Engineer: The target is the RNase P modulator RnpM from Adlercreutzia, or possibly one domain of it: MPIQTNKRQRTCISCGATREKGGLFRIVRPAEGPVAFDGSGRRSGRGAYVCSGACLAAARKTRKLERALRCKVTDEDYDRVLRELALAEASEQNEE

The starting nanobody, numbered sequentially along its chain, is: QVKLQESGGGLVQPGGSLRLSCASSVPIDSLYSIGWYRQAPGKQRELVAGIYGDVLLIYADSVKGRFTISRDDAKNTVFLQMNSLTTEDTAVYYCNAKTLDPSSAESYWGQGTQVTVSS

Predicted complex (target, then binder):
């Protein structure tokens, strides 16, 4: 078990849980182009974090992603990000 | 709590079809996701098809064009229509659901239904 000394914790915009960055999914507003899922966690731009696709779906209903990223987030953006996030989650289910 | 019950598995010839059903104890639109995974002997469980965020359909590459996920909201049931089956599709098929609870990532699993494709 790793020691809890990580300096870079983030908070899920939906449920408020705090985790190390690797324990959350990152969504980024890049300088150019649409809001995107950031699988590497290293893309430049303003970031927002969620625990899961369920947290993203809940945040969509209350527009928390739009507030966190300070930009409009279209339904197409949500669908694209959710698709990538859901695929990442499905890969984690294989590790049971 | 979400309870899931699968049905529709069985023995089928290569090239044949089966339709699986998964009855949910809660409405489908109250879930973040519901769909199908499968596990063949000696292999990892893998996603087959799912409905995410009530609207997005995701299929594994190996089943695209052959399998179709659908739903009947009045019956709280999702279906997996499986066409053009091959022996590689032989597996136990599990229904899986996750709720919209933003503080939890809990999954619910059915007991599974066996699909066997054999000549």
């Amino acid at each position: 078990m790793p020691i809890q000394t990580n300096k870079r914790q983030r908070t899920c915009i939906s449920c408020g849980a705090t985790r190390e960055k690797g324990g959350l999914f990152r969504i980024v507003r890049p300088a150019e182009g649409p809001v995107a899922f950031d699988g590497s966690g290293r893309r430049s731009g303003r970031g927002a974090y969620v625990c899961s696709g369920a947290c993203l779906a809940a945040a969509r209903k209350t527009r928390k992603l739009e507030r966190a990223l300070r930009c409009k987030v279209t339904d197409e953006d949500y669908d694209r990000v959710l698709r990538e996030l859901a695929l990442a989650e499905a890969s984690e289910q294989n590790e049971e | 709590q979400v309870k899931l019950q699968e049905s529709g598995g069985g023995l089928v010839q290569p090239g044949g079809s089966l339709r699986l059903s998964c009855a949910s104890s809660v409405p489908i639109d109250s879930l973040y996701s519901i769909g199908w995974y499968r596990q063949a002997p000696g292999k990892q469980r893998e996603l087959v098809a799912g409905i995410y965020g009530d609207v997005l359909l995701i299929y594994a590459d190996s089943v695209k064009g052959r399998f179709t996920i659908s739903r009947d909201d009045a019956k709280n049931t999702v279906f997996l229509q499986m066409n053009s089956l091959t022996t590689e599709d032989t597996a136990v098929y599990y229904c899986n659901a996750k709720t919209l609870d933003p503080s939890s990532a809990e999954s619910y699993w059915g007991q599974g239904t066996q699909v066997t494709v054999s000549s």

Analyst: All structures and binding effects here are computed by a model rather than measured.

Engineer: What does Y32S in the binder's CDR1 do?

Analyst: It is predicted to diminish binding. Tyr32 rests against the target's Gly53, Ala54 and Leu82 and hydrogen-bonds to Glu89, whereas the serine variant has no reliable pose. Serine keeps a hydroxyl but probably lacks the reach and surface to cover that helical patch.

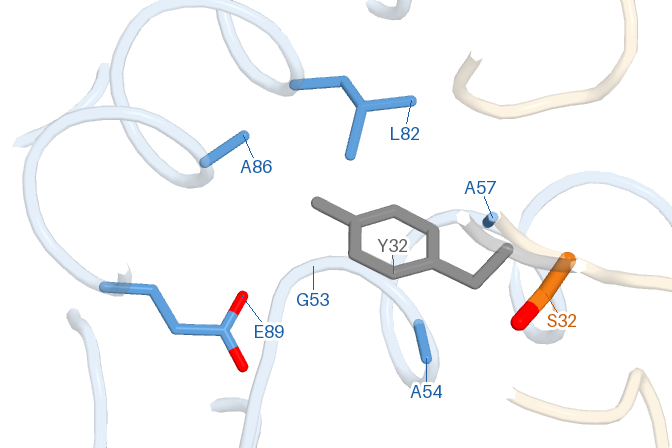
Y32S near target Gly53, Ala54, Leu82 and Glu89, with the old side chain gray, the new one orange and target residues blue. Only one of the repeated predictions is pictured each time, with dashes for its possible hydrogen bonds; a bond that most other predictions lack is treated as absent in the text.

Engineer: And Y32R+Y52R, which also changes CDR2?

Analyst: The pair is predicted to diminish binding. Besides Tyr32, it removes the Tyr52 ring that lies on the target's Ala86, and the model cannot place the variant confidently. Flexible, charged arginines may be poor covers for these largely nonpolar spots.

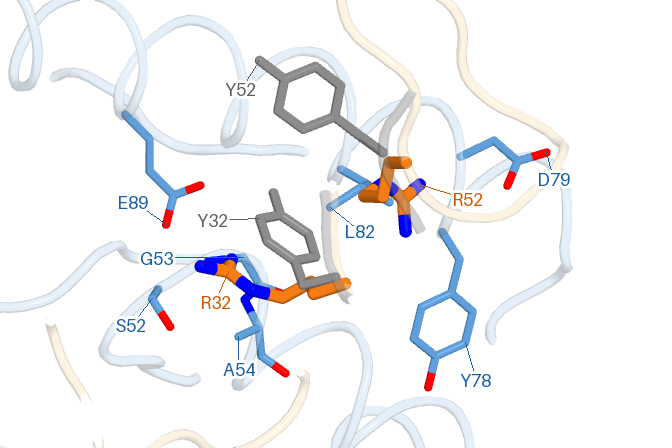
Y32R+Y52R overlaid on the starting pose, with target Gly53, Ala54, Leu82 and Glu89.

Engineer: How about L56Y+L100M, in CDR2 and CDR3?

Analyst: This variant is predicted to diminish binding. Leu56 nestles against the target's Asp79, Leu82 and Arg83, while Leu100 only grazes Ala54, Ala57 and Lys61. No dependable pose emerges. Tyrosine may be too bulky at 56, but the methionine could also contribute.

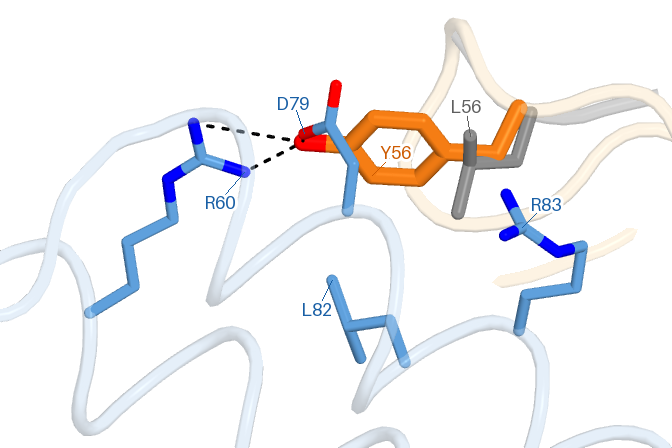
L56Y with target Asp79, Leu82 and Arg83.

Engineer: What happens with Y52R+G53D, neighbours in CDR2?

Analyst: Together they are predicted to diminish binding. The ring on the target's Ala86 goes, and the binder's Gly53, which just brushes Leu82, acquires a charged side chain. The resulting pose is uncertain, and the two effects cannot be separated.

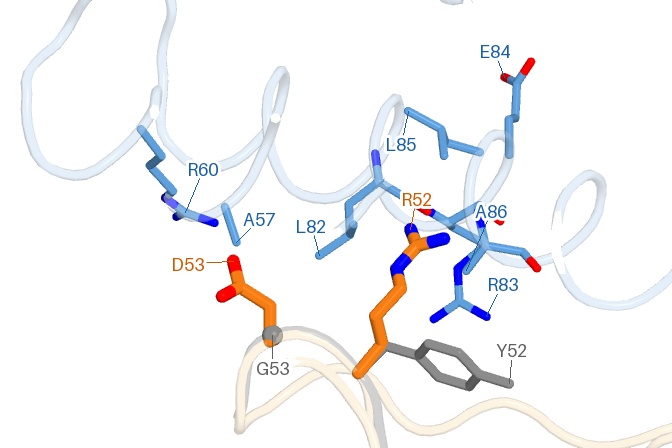
Y52R+G53D overlaid on the starting pose, near target Ala57, Leu82 and Ala86.

Engineer: What about V55S, also in CDR2?

Analyst: It is predicted to boost binding, and the variant becomes the incumbent. Val55 hardly meets the target's Asp79, and Ser55 has no consistent target contact. Elsewhere, framework Arg45 gains a backbone hydrogen bond to the target's Asn94, while Tyr32 loses its bond to Glu89. Serine may suit an exposed loop position better, though the local contacts don't explain the gain.

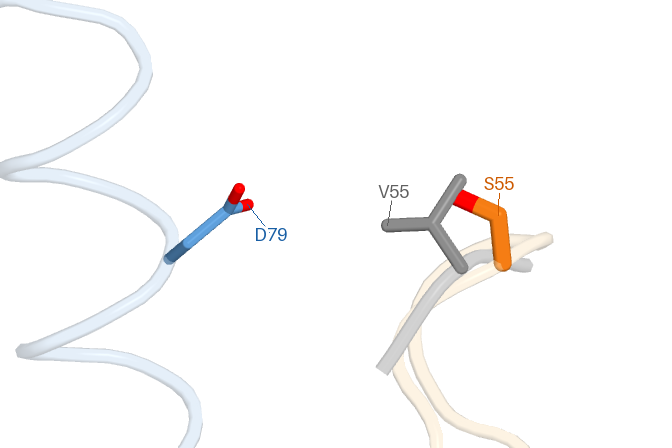
V55S beside target Asp79.

Engineer: With Ser55 in place, what does I58R+K98L do?

Analyst: It is predicted to diminish binding sharply, leaving no trustworthy pose. Ile58 in CDR2 leans on the target's Arg83, so an arginine there might be repelled. Lys98 in CDR3 lightly touches Glu89 and Gln93, polar partners that leucine cannot hydrogen-bond with through its side chain. Either substitution could be responsible.

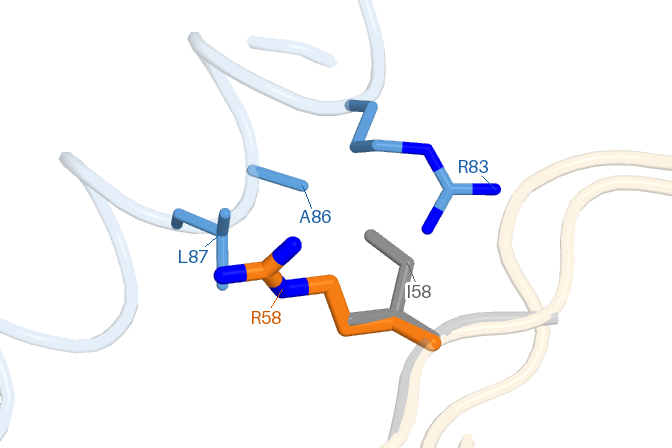
I58R overlaid on the incumbent's pose, with target Arg83, Ala86 and Leu87.

Engineer: And A105R in CDR3?

Analyst: Predicted binding is essentially unchanged, so the incumbent stays. Ala105 has no stable target contact. Arg105 hydrogen-bonds to the backbone of the target's Gly23 and Cys51, lies against Phe25 and forms a salt bridge with Glu92. The cost of immobilizing and dehydrating a long, charged side chain may cancel those gains.

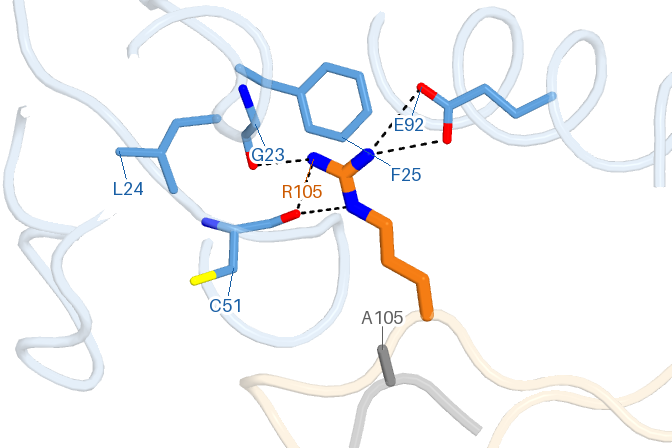
A105R with target Gly23, Phe25, Cys51 and Glu92.

Engineer: How does Y32F fare?

Analyst: It is predicted to diminish binding. The incumbent's Tyr32 covers the target's Gly53, Ala54, Ala57 and Leu82, and phenylalanine keeps all but Ala57. The hydroxyl therefore seems useful, perhaps for seating the ring, even though its bond to Glu89 is already absent.

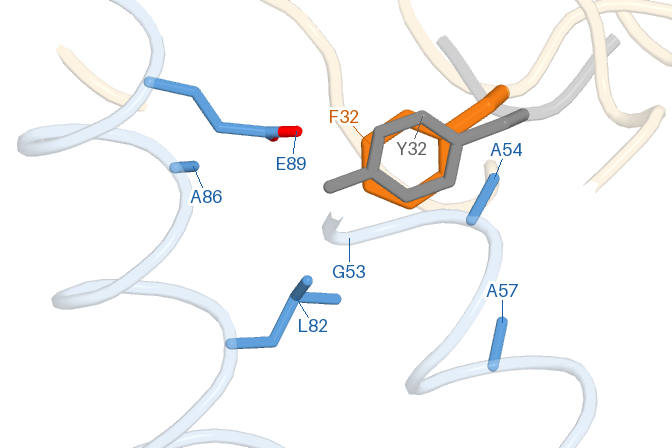
Y32F with target Gly53, Ala54, Ala57 and Leu82.

Engineer: What comes of Y52F+G53D?

Analyst: This pair is predicted to boost binding greatly, and both substitutions enter the incumbent. Phe52 preserves the ring contact with the target's Ala86. Where glycine only skimmed Leu82, Asp53 forms a salt bridge with the target's Lys61 and a hydrogen bond to Tyr78, although framework Tyr37 loses contact with Ala90. The polar links are a plausible cause, but neither substitution is isolated. The same aspartate fares poorly beside Arg52, so its neighbour appears to matter.

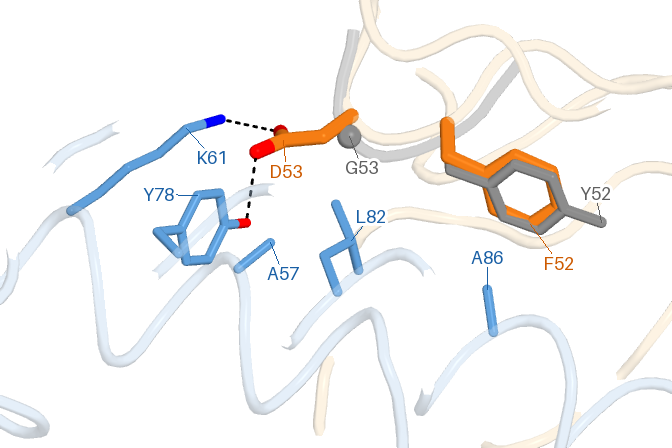
Y52F+G53D with target Lys61, Tyr78, Leu82 and Ala86.

Engineer: What does A105R do in this background?

Analyst: It is predicted to leave binding about the same and is not kept. Where alanine has no steady partner, arginine now sits near the like charge of the target's Arg19. Tyr37 regains its contact with Ala90, with no evident net benefit.

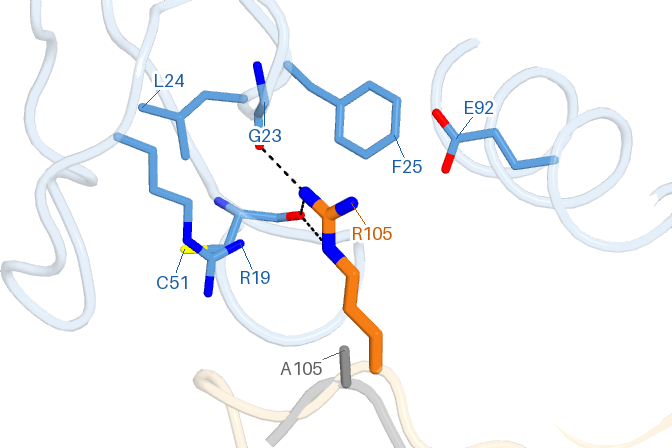
A105R with target Arg19, Phe25, Cys51 and Glu92.

Engineer: And L56G+L57Y in CDR2?

Analyst: That is predicted to diminish binding severely, and the placement becomes unreliable. Glycine removes the side chain lying against the target's Leu82 and Arg83, and may loosen the loop. Leu57 makes a backbone hydrogen bond to Arg83, which tyrosine could in principle keep, so I suspect position 56 more.

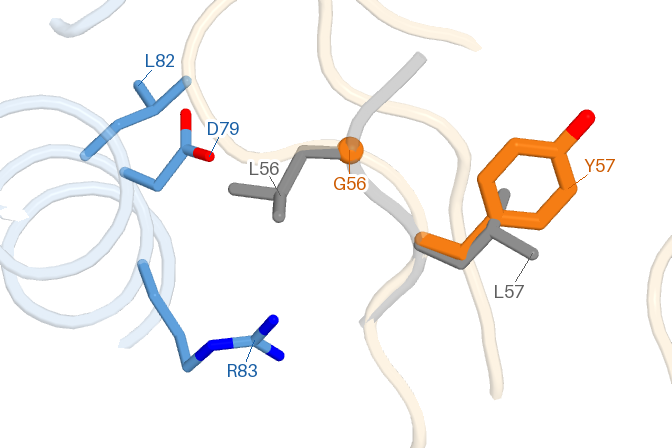
L56G+L57Y overlaid on the incumbent's pose, with target Asp79, Leu82 and Arg83.

Engineer: What about Y32T?

Analyst: Threonine is predicted to diminish binding markedly, with no convincing pose. Like serine, it offers a hydroxyl on a short side chain, which probably cannot span the target's Gly53, Ala54, Ala57 and Leu82 as tyrosine does.

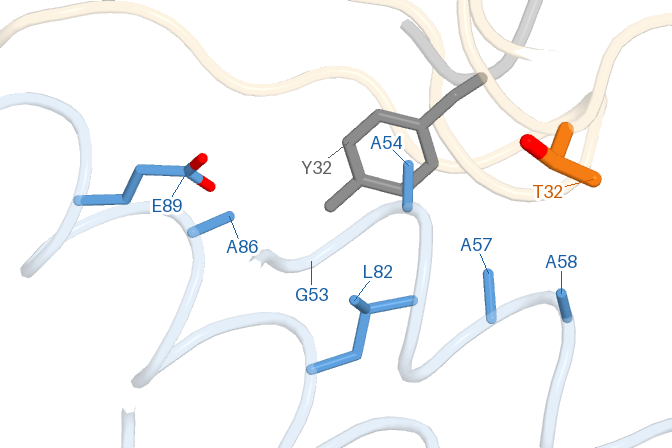
Y32T with target Gly53, Ala54, Ala57 and Leu82.

Engineer: How does I58V+L100A compare?

Analyst: It is predicted to boost binding, and it takes over as the incumbent. Val58 meets the target's Arg83 and Leu87 just as isoleucine does, and Ala100, like leucine, only skims Ala54. Elsewhere, Tyr37 gains contact with the target's Ala90 and Leu56 with Asp79, while Leu57 loses its backbone bond to Arg83. Smaller side chains may let the binder settle differently, but neither can take the credit alone.

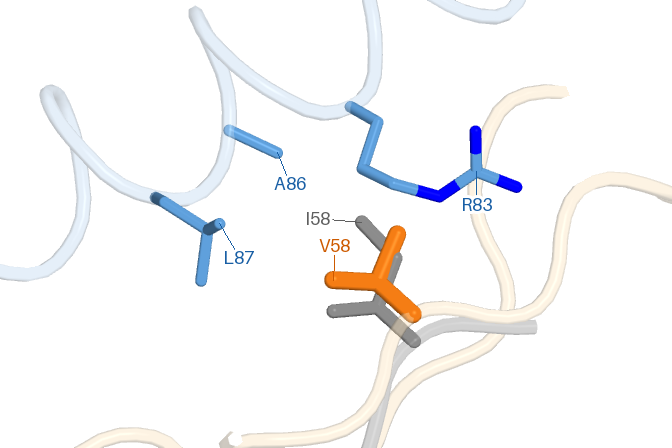
I58V with target Arg83, Ala86 and Leu87.

Engineer: And A105R on top of those?

Analyst: Predicted binding again holds level, so Ala105 stays, without a steady target contact. Arginine touches the target's Cys51 and hydrogen-bonds to its backbone, but remains close to Arg19, and the binder's Lys98 loses a hydrogen bond to Gln93. These changes may offset one another.

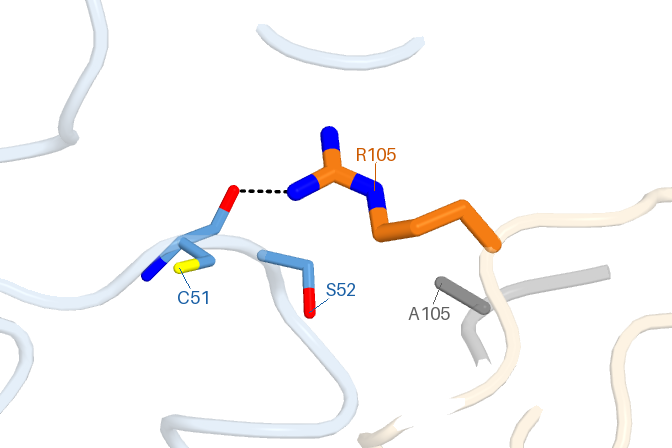
A105R with target Cys51 and Ser52.

Engineer: What is the effect of Y32D+L56E?

Analyst: They are predicted to diminish binding steeply, and no pose is well supported. Both residues that flank the target's Leu82 become acids. Aspartate probably leaves the patch around Ala54 uncovered, and glutamate might be repelled by Asp79 despite having Arg83 nearby.

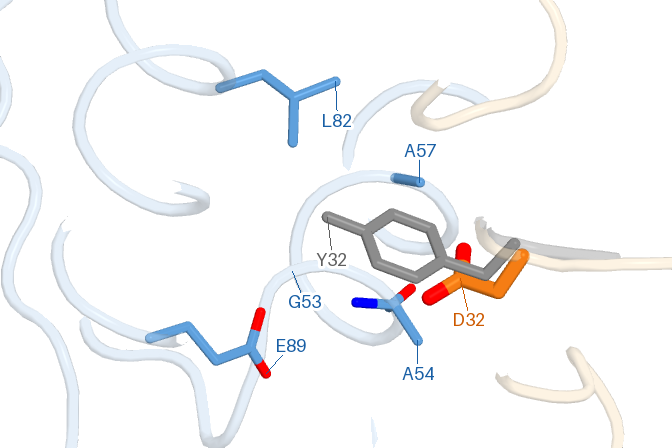
Y32D overlaid on the incumbent's pose, with target Gly53, Ala54, Ala57, Leu82 and Glu89.

Engineer: How about F52L+L56Y?

Analyst: This combination is predicted to diminish binding greatly. It takes the flat ring off the target's Ala86 and introduces one where leucine fits against Asp79, Leu82 and Arg83. Both side chains remain largely hydrophobic, so shape may be the problem, but the pose is too uncertain to tell.

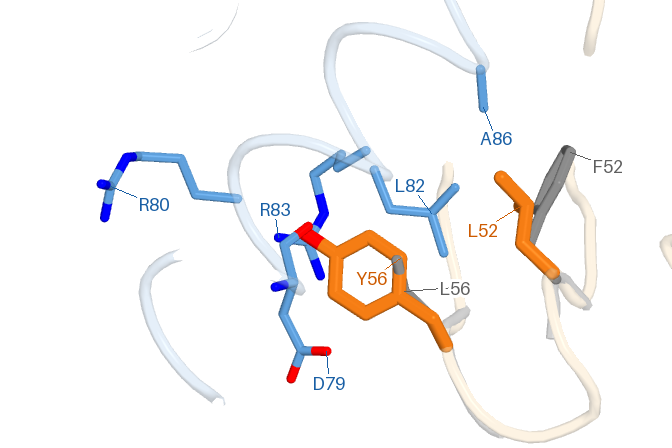
F52L+L56Y overlaid on the incumbent's pose, with target Asp79, Leu82, Arg83 and Ala86.

Engineer: And Y32M+F52Y?

Analyst: The variant is predicted to diminish binding substantially and lacks a reliable pose. Methionine replaces the rigid ring over the target's Gly53, Ala54, Ala57 and Leu82 with a flexible chain. Tyr52 contacts Ala86 in earlier designs, which makes Met32 the likelier cause, though the restored hydroxyl may also matter beside Asp53.

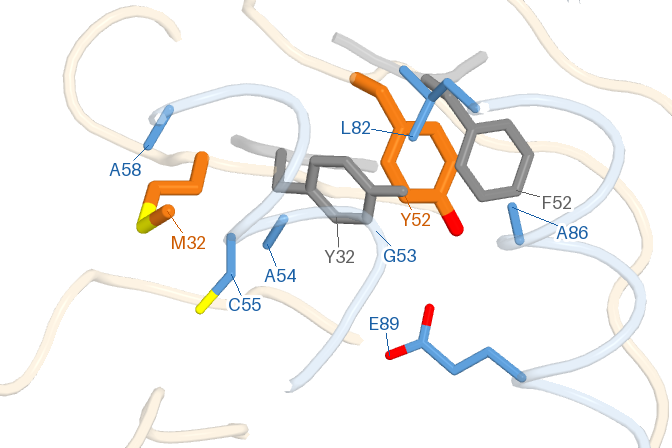
Y32M+F52Y with target Gly53, Ala54, Leu82 and Ala86.

Engineer: What does F52W+L56Y give?

Analyst: It is predicted to diminish binding heavily, with no settled placement. Both side chains grow against the same target helix, one at Ala86 and the other at Asp79, Leu82 and Arg83, so crowding is plausible. Every variant with Tyr56 loses ground, but each carries another substitution too.

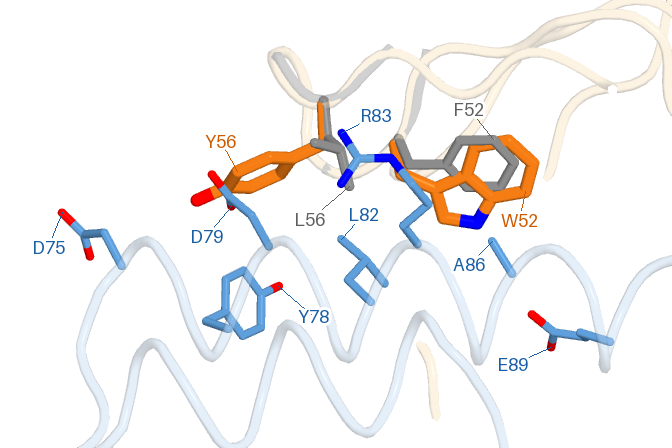
F52W+L56Y overlaid on the incumbent's pose, with target Asp79, Leu82, Arg83 and Ala86.

Engineer: Which design comes out best overall?

Analyst: The one carrying Y52F+G53D+V55S+I58V+L100A. It is predicted to bind far better than the starting nanobody, with moderate confidence in the modelled interface. Its sequence is: QVKLQESGGGLVQPGGSLRLSCASSVPIDSLYSIGWYRQAPGKQRELVAGIFDDSLLVYADSVKGRFTISRDDAKNTVFLQMNSLTTEDTAVYYCNAKTADPSSAESYWGQGTQVTVSS

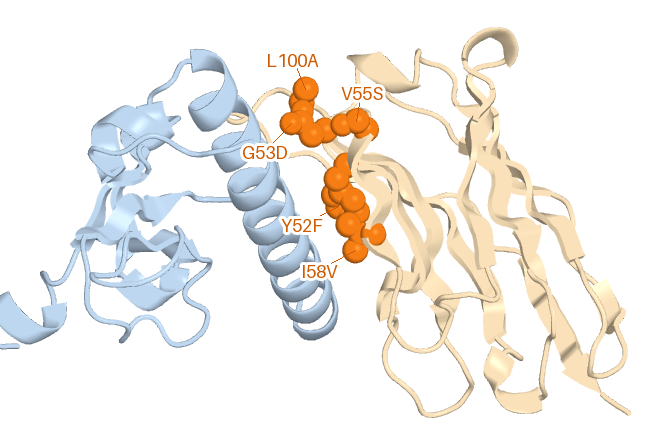
The final complex, with the target pale blue, the binder pale orange and side chains that differ from the start as orange spheres.

Engineer: What does this target want from a binder?

Analyst: The predictions favor close, mostly nonpolar cover of its helices, supported by well-placed polar links. The clearest preference is for tyrosine at binder position 32, over the target's Gly53, Ala54, Ala57 and Leu82, since serine, threonine and even phenylalanine do worse there.

In CDR2, they favor Phe52 on the target's Ala86, paired with Asp53 reaching Lys61 and Tyr78. Medium or small aliphatic side chains suit the neighbouring surface, with Leu56 against Asp79, Leu82 and Arg83, and Val58 against Arg83 and Leu87. That evidence comes from paired substitutions, so individual preferences are less certain. Small residues suffice at the peripheral positions 55 and 100.

The framework also contributes: Tyr37 and Leu47 cover the target's Ala90, Tyr37 hydrogen-bonds to Gln93, and Gln44 and Arg45 meet Asn94. From CDR3, Lys98 bonds to the target's Gln93, and Pro102 rests on Cys55 and Ala58.

The predictions argue against replacing Tyr32, against putting charges at 52, 56 or 58, and against much bulkier or smaller side chains at 52 and 56. Extra contacts alone are not enough either: arginine at 105 can reach new partners, yet brings no predicted gain in binding.